# Design review: a nanobody against a Synechococcales acetyltransferase

The starting design is a nanobody (VHH) that sits across helices and connecting loops of an acetyltransferase from Synechococcales, possibly a single domain of that protein. All structures and outcomes here are computed predictions, not laboratory measurements.

Target sequence: MTQSDPAPSRQELESTHKELSDYRDRLAADVLAMGRKLKLPRPMVEQNIAQHDELNRLDGVLRQLEAQIRTMAD

Starting design: ELQLVESGGGLVQAGGSLTVSCAASGRTSSIQNIGWSRQAPGKERELVAVISYGGKVEYADTVKGRFTISRDNAKNTLYLQMNSLKPEDTAMYYCAALLQDIPGNIYWGQGTQVTVSG

With each chain numbered sequentially, binder Q32 and N33 in CDR1 hydrogen-bond to target N48. In CDR2, V50, S52 and E58 gather around target M44, while Y53 rests on target Q51. CDR3 lays L98, P103 and I106 along the target helix that runs through D30, M34 and L38, and Q100 and I102 reach the target's Q51 to E54 stretch. In the framework, E44, R45 and L47 hold target K39, and W108 covers target L38.

## CDR3 and its neighbours along the M34 helix

The first candidate makes the change L98->F, at a CDR3 leucine that rests on target M34. Predicted summary: a large setback. The binder no longer settles into a reliable position, possibly because a rigid ring is too bulky against this helix.

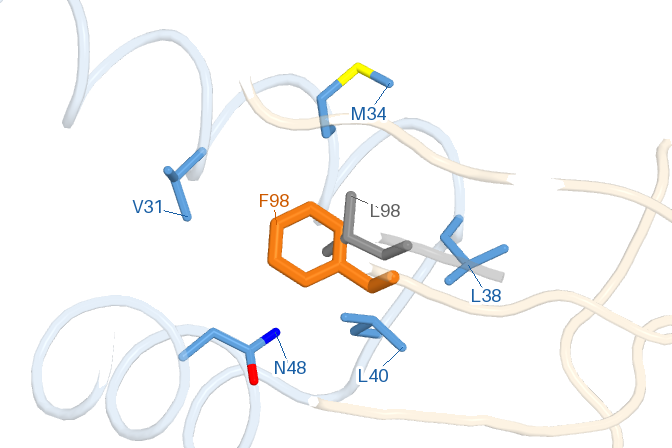
L98->F beside target V31, M34 and L38, with the old side chain gray, the new one orange and target residues blue. Dashes in these pictures mark polar contacts in a single prediction; only those that persist from model to model count as bonds in the text.

I106->Y replaces a CDR3 side chain lying against target M34, K37 and L38. Introduced into the binder, it gives a predicted affinity that is severely compromised. No dependable binding mode emerges, which suggests that this patch suits an aliphatic group better than a large phenol.

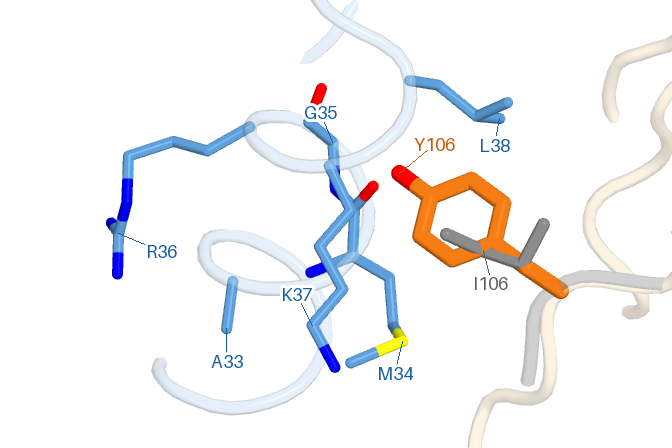
I106->Y, laid onto the earlier design's pose, with target M34, K37 and L38.

D101->Y alters a CDR3 aspartate that only grazes target L27 and H52. In the prediction, it strongly destabilizes the complex and leaves the binder's placement uncertain. Such faint original contacts do not explain the loss, though the aspartate may help shape the loop.

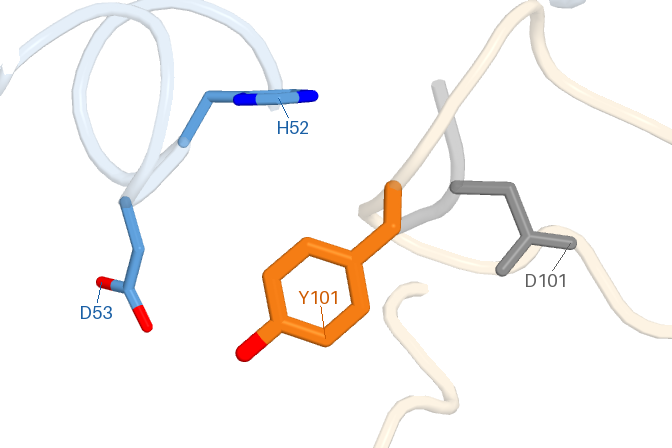
D101->Y near target H52 and D53.

N33->Q, Q100->H and I106->W come together. Binder N33 hydrogen-bonds to target N48, Q100 bonds to the backbone of target Q51 and leans on H52, and I106 covers target M34, K37 and L38. The computed result is a major setback, with no clear docking arrangement. All three side chains grow, so crowding is plausible, but none can be singled out.

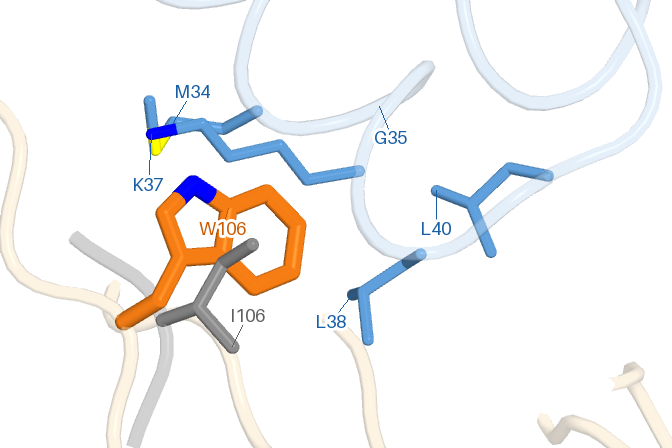
I106->W, overlaid on the earlier design's pose, with target M34, K37 and L38.

N105->V changes a CDR3 residue that just brushes target M34. Predicted affinity falls sharply, and the binder cannot be placed with confidence. The contacts offer little explanation; a beta-branched valine may resist a backbone shape that asparagine allows.

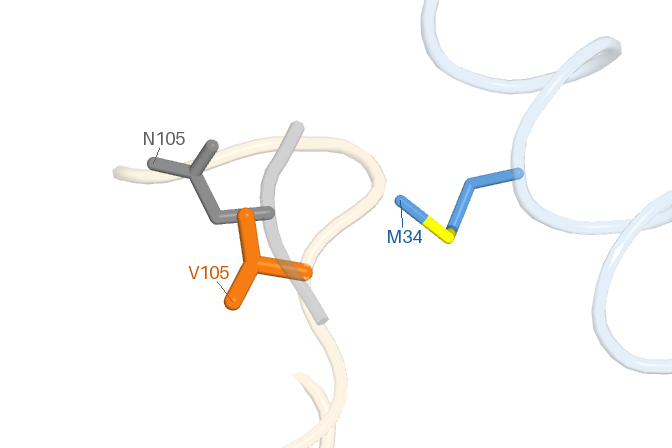
N105->V beside target M34.

The next candidate combines S52->Q, A96->L and I102->H. Binder S52 sits against target M44, A96 skims target L38, and I102 meets target E54. The set is expected to destabilize the complex greatly, and no trustworthy pose remains. Enlarging two small residues may hold the surfaces apart, although the histidine could also be responsible.

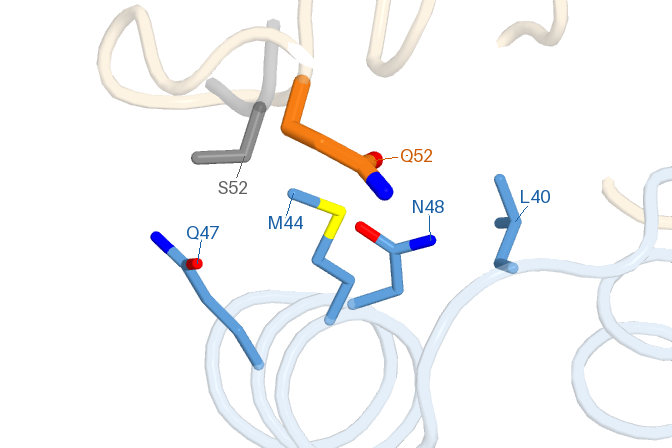
S52->Q among target L40, M44, Q47 and N48.

I106->L moves the branch point of the side chain lying on target M34, K37 and L38. Predicted summary: an improvement, and this becomes the working design. The leucine keeps K37 and L38 but leaves M34. Binder L47 gains contact with target L38, while Q100 loses its bond to the target Q51 backbone. Leucine may let the framework settle closer to the helix.

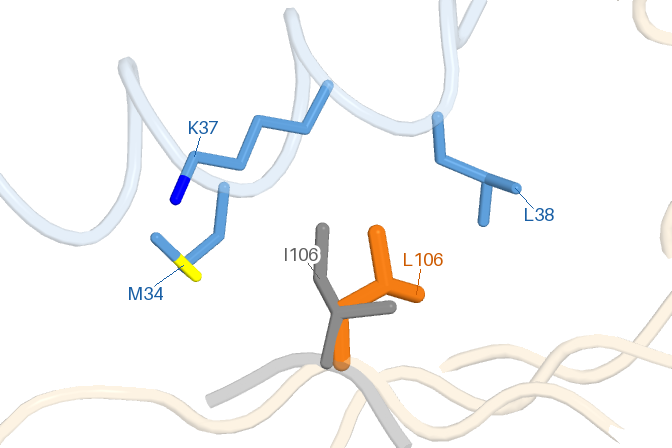
I106->L against target M34, K37 and L38.

## CDR1 at target N48, with the surrounding loops

Q32->R, N33->F and P103->S replace both CDR1 residues that hydrogen-bond to target N48, plus a proline lightly touching target D30. In the working design, N33 also contacts target M44. Together they give a modelled affinity that is badly compromised, with no well-defined complex. Disrupted bonding to N48 is a possible cause, though it is not isolated here.

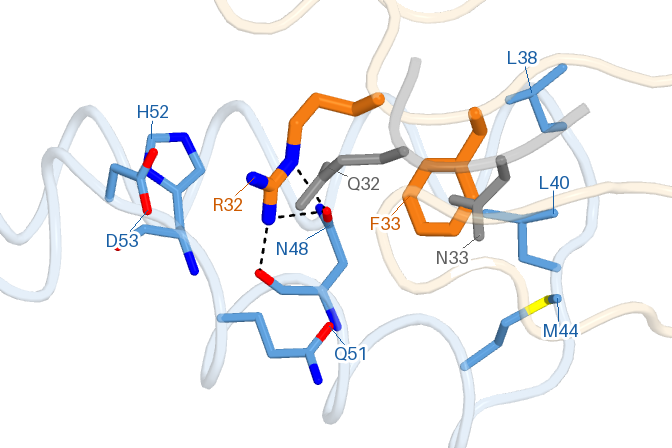
N33->F and Q32->R around target M44, N48 and Q51.

N33->Y is joined by Q100->K and P103->H. Binder N33 engages target M44 and N48, Q100 lies on target H52 and bonds to the D53 backbone, and P103 grazes target D30. The predicted outcome is a much less stable complex of uncertain geometry. Two hydrogen-bonding amides go at once, and either could matter.

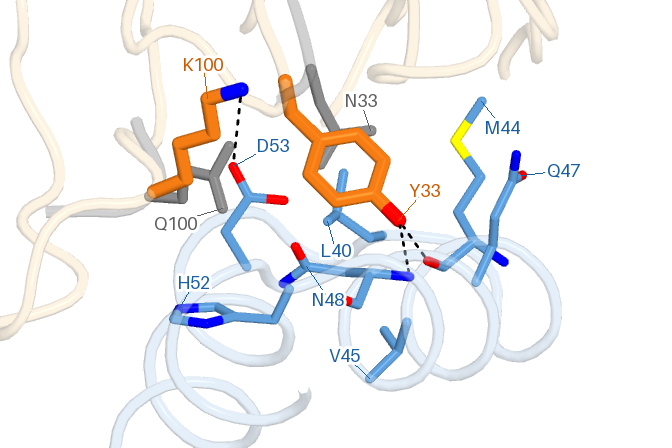
N33->Y and Q100->K with target M44, N48, H52 and D53.

Another candidate carries N33->H, K56->N and G104->P. Besides N33 at target M44 and N48, it affects a CDR2 lysine skimming target M44 and Q47 and a CDR3 glycine whose backbone bonds to target D30. The prediction is a severe setback, without a credible pose. Proline restricts the backbone and lacks an amide hydrogen, which may add to any cost of replacing N33.

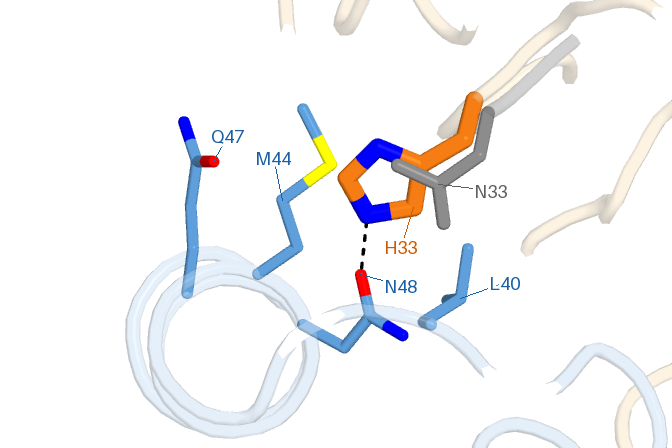
N33->H near target M44, Q47 and N48.

## Where CDR2 and CDR3 flank the site

K56->E, I102->L and P103->K are tried together. Binder I102 rests on target L27 and E54, while K56 makes only glancing contact with target M44 and Q47, as P103 does with target D30. Predicted affinity is compromised. L102 keeps only target E54, and E56 and K103 remain marginal. Binder G104 loses its bond to target D30 and L47 leaves target L40, suggesting a shift in how the binder sits.

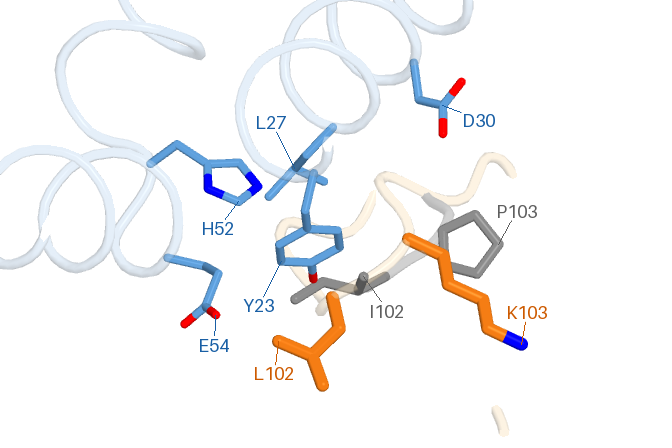
I102->L and P103->K with target L27, D30 and E54.

E58->H changes a CDR2 residue lying on target P41 and M44. It leaves the modelled complex about as stable as before and is not carried forward. The histidine keeps P41 alone, so the negative charge appears dispensable.

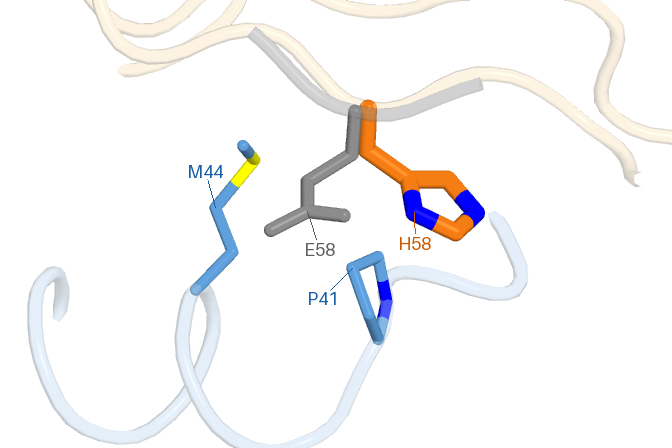
E58->H beside target P41 and M44.

L98->M puts an unbranched chain where leucine meets target M34. Predicted summary: a setback. Methionine touches target V31 as well as M34, and binder Q100 regains the target Q51 backbone. However, L47 loses target L38 and L40, and G104 loses its bond to target D30. As with phenylalanine, a longer reach may disturb the surrounding fit.

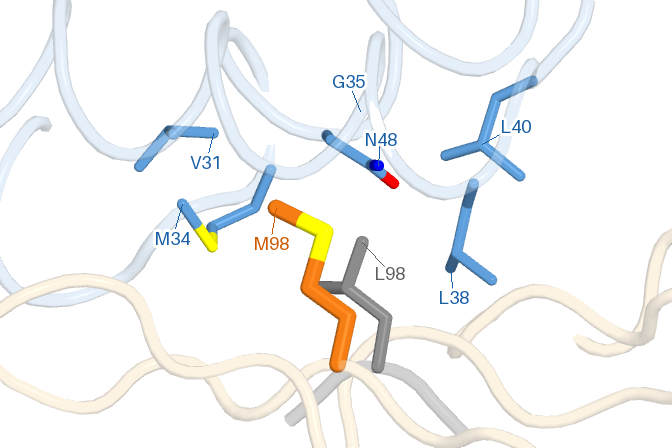
L98->M against target V31, M34 and L38.

Y53->R replaces a CDR2 tyrosine that has no consistent target contact in the working design. Introduced into the binder, it improves predicted affinity and is kept alongside L106. The arginine forms a salt bridge with target D53 and a hydrogen bond to the target Q51 backbone. Binder Q100 also bonds to that backbone and K56 meets target Q47, while V50 leaves target M44. A long, positive side chain reaching an acidic partner probably explains the gain.

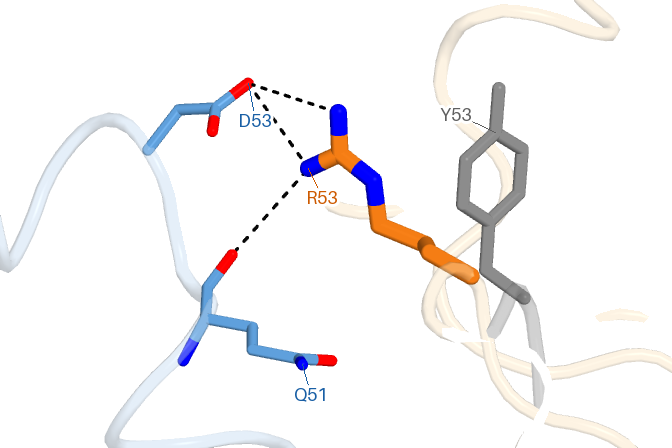
Y53->R with target Q51 and D53.

## Around target M44, Q47 and N48

S52->M lengthens the small CDR2 residue next to target M44. In the prediction, it greatly destabilizes the complex, and the binder finds no convincing position. Together with the earlier candidate carrying glutamine here, this suggests there is little spare room.

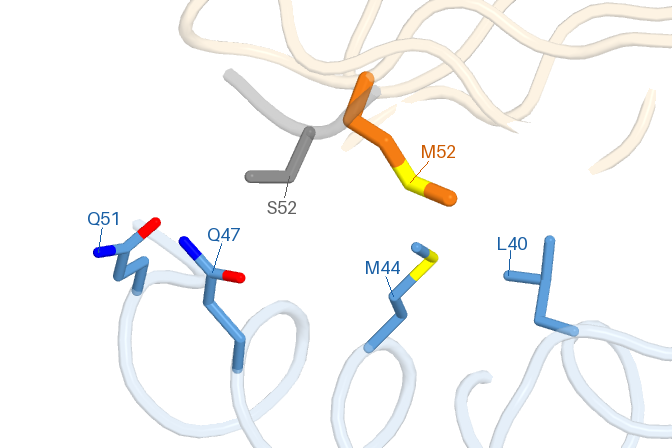
S52->M among target L40, M44, Q47 and Q51.

K56->S shortens the lysine now resting on target Q47. Computed summary: a neutral change, so the working design stays as it is. Serine hydrogen-bonds to Q47 and binder V50 recovers target M44, apparently an even trade for the lysine's contact.

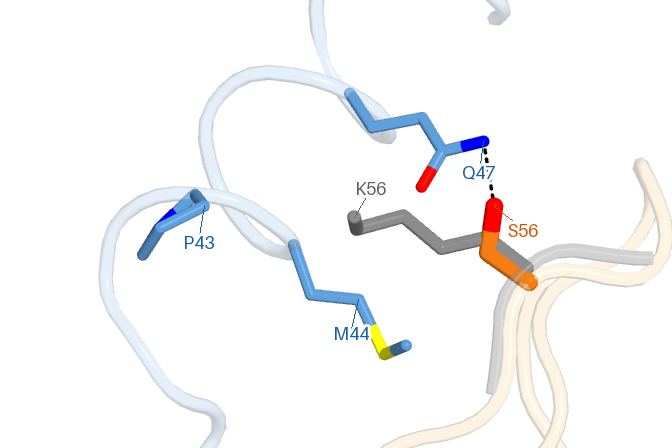
K56->S near target P43, M44 and Q47.

N33->S alters only the asparagine that hydrogen-bonds to target N48. Expected affinity drops steeply, and no reliable arrangement is found. Serine is probably too short to make the same bond. Since every candidate with a larger residue here also fares badly, both the length and the amide of asparagine seem to matter.

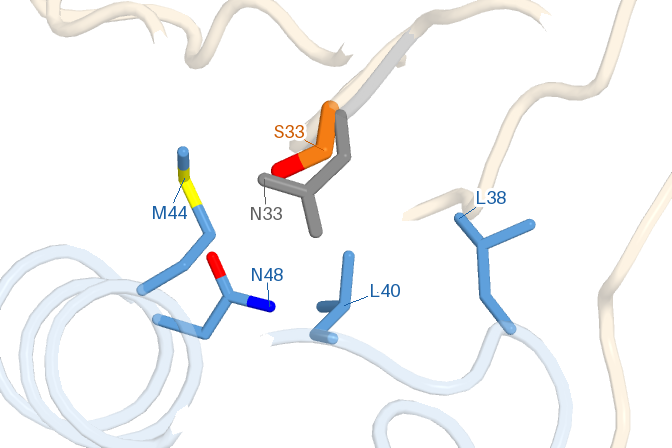
N33->S, placed on the earlier design's pose, with target L40, M44 and N48.

## Across the interface, from CDR2 to the L38 patch

K56->I, Q100->N and L106->V come as a set. Binder K56 touches target Q47, Q100 lies on target H52 and bonds to the Q51 and D53 backbones, and L106 covers target K37 and L38. The predicted outcome is a strongly destabilized complex. N100 makes only a backbone hydrogen bond to target H52, V106 meets target M34 and L38, and I56 hardly engages. Binder N33 and V50 gain target M44, but Q32 loses its bond to target N48 and L47 loses target L38 and L40. The shorter amide at 100 may lack the necessary reach, though its effect is not isolated.

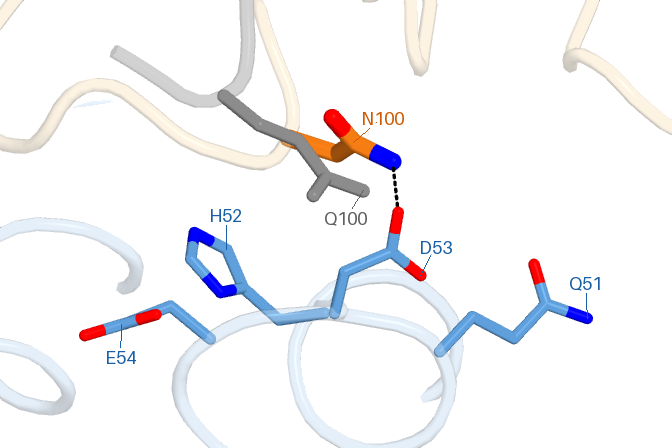
Q100->N beside target Q51, H52 and D53.

K56->S, E58->H and L106->I are combined. Binder K56 contacts target Q47, E58 contacts target P41 and M44, and L106 contacts target K37 and L38. Predicted summary: an improvement, and all three are kept. S56 only brushes M44, H58 rests on P41, and I106 holds K37 and L38. Binder L47 trades target L38 for K39, and V50 regains target M44. The two CDR2 changes are neutral separately and leucine outranks isoleucine in an earlier background, so the benefit seems to depend on context. The contacts do not clearly explain it.

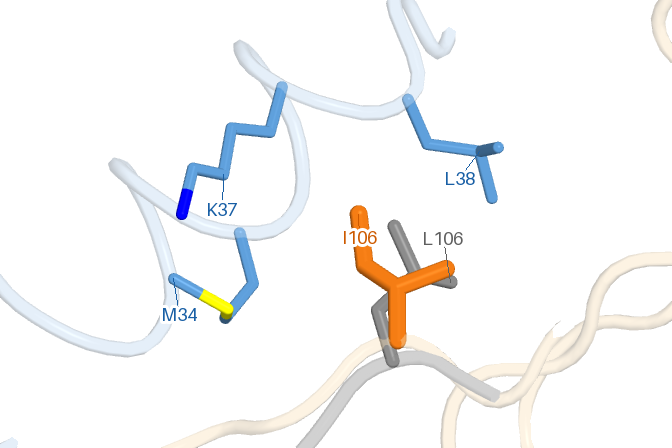
L106->I against target M34, K37 and L38.

## The whole interface

This last candidate is the best overall. It differs from the start by Y53->R, K56->S and E58->H, with position 106 back at isoleucine. It is predicted to bind far better than the starting design, and confidence in its modelled interface is moderate.

Final design: ELQLVESGGGLVQAGGSLTVSCAASGRTSSIQNIGWSRQAPGKERELVAVISRGGSVHYADTVKGRFTISRDNAKNTLYLQMNSLKPEDTAMYYCAALLQDIPGNIYWGQGTQVTVSG

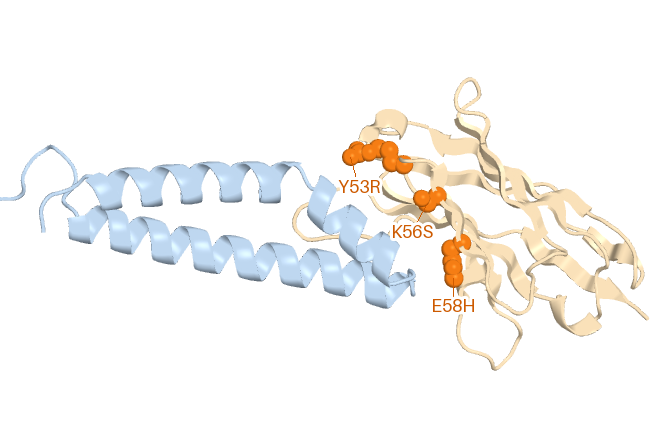
The final complex, with the target pale blue, the binder pale orange and the side chains that differ from the start as orange spheres.

## What this target wants from a binder

The predictions favor polar side chains of the proper reach along the target's N48 to D53 stretch. These are asparagine at binder position 33 for target N48, arginine at 53 for target D53, and probably glutamine at 100 for the target Q51 and D53 backbones, although that position is changed only in combinations.

Against target M34, K37 and L38, they favor medium aliphatic residues: leucine at 98, and leucine or isoleucine at 106 depending on the background. Binder E44, R45, L47, V50 and W108 cover target L38 to L40 and are never varied. Positions 56 and 58 are more permissive, accepting serine and histidine respectively.

The predictions argue against aromatic rings at 98 or 106, methionine at 98, long side chains at 52 and every tested replacement of N33. They also favor keeping D101 and N105, and possibly G104, because CDR3 residues with little direct contact may still hold the loop in shape.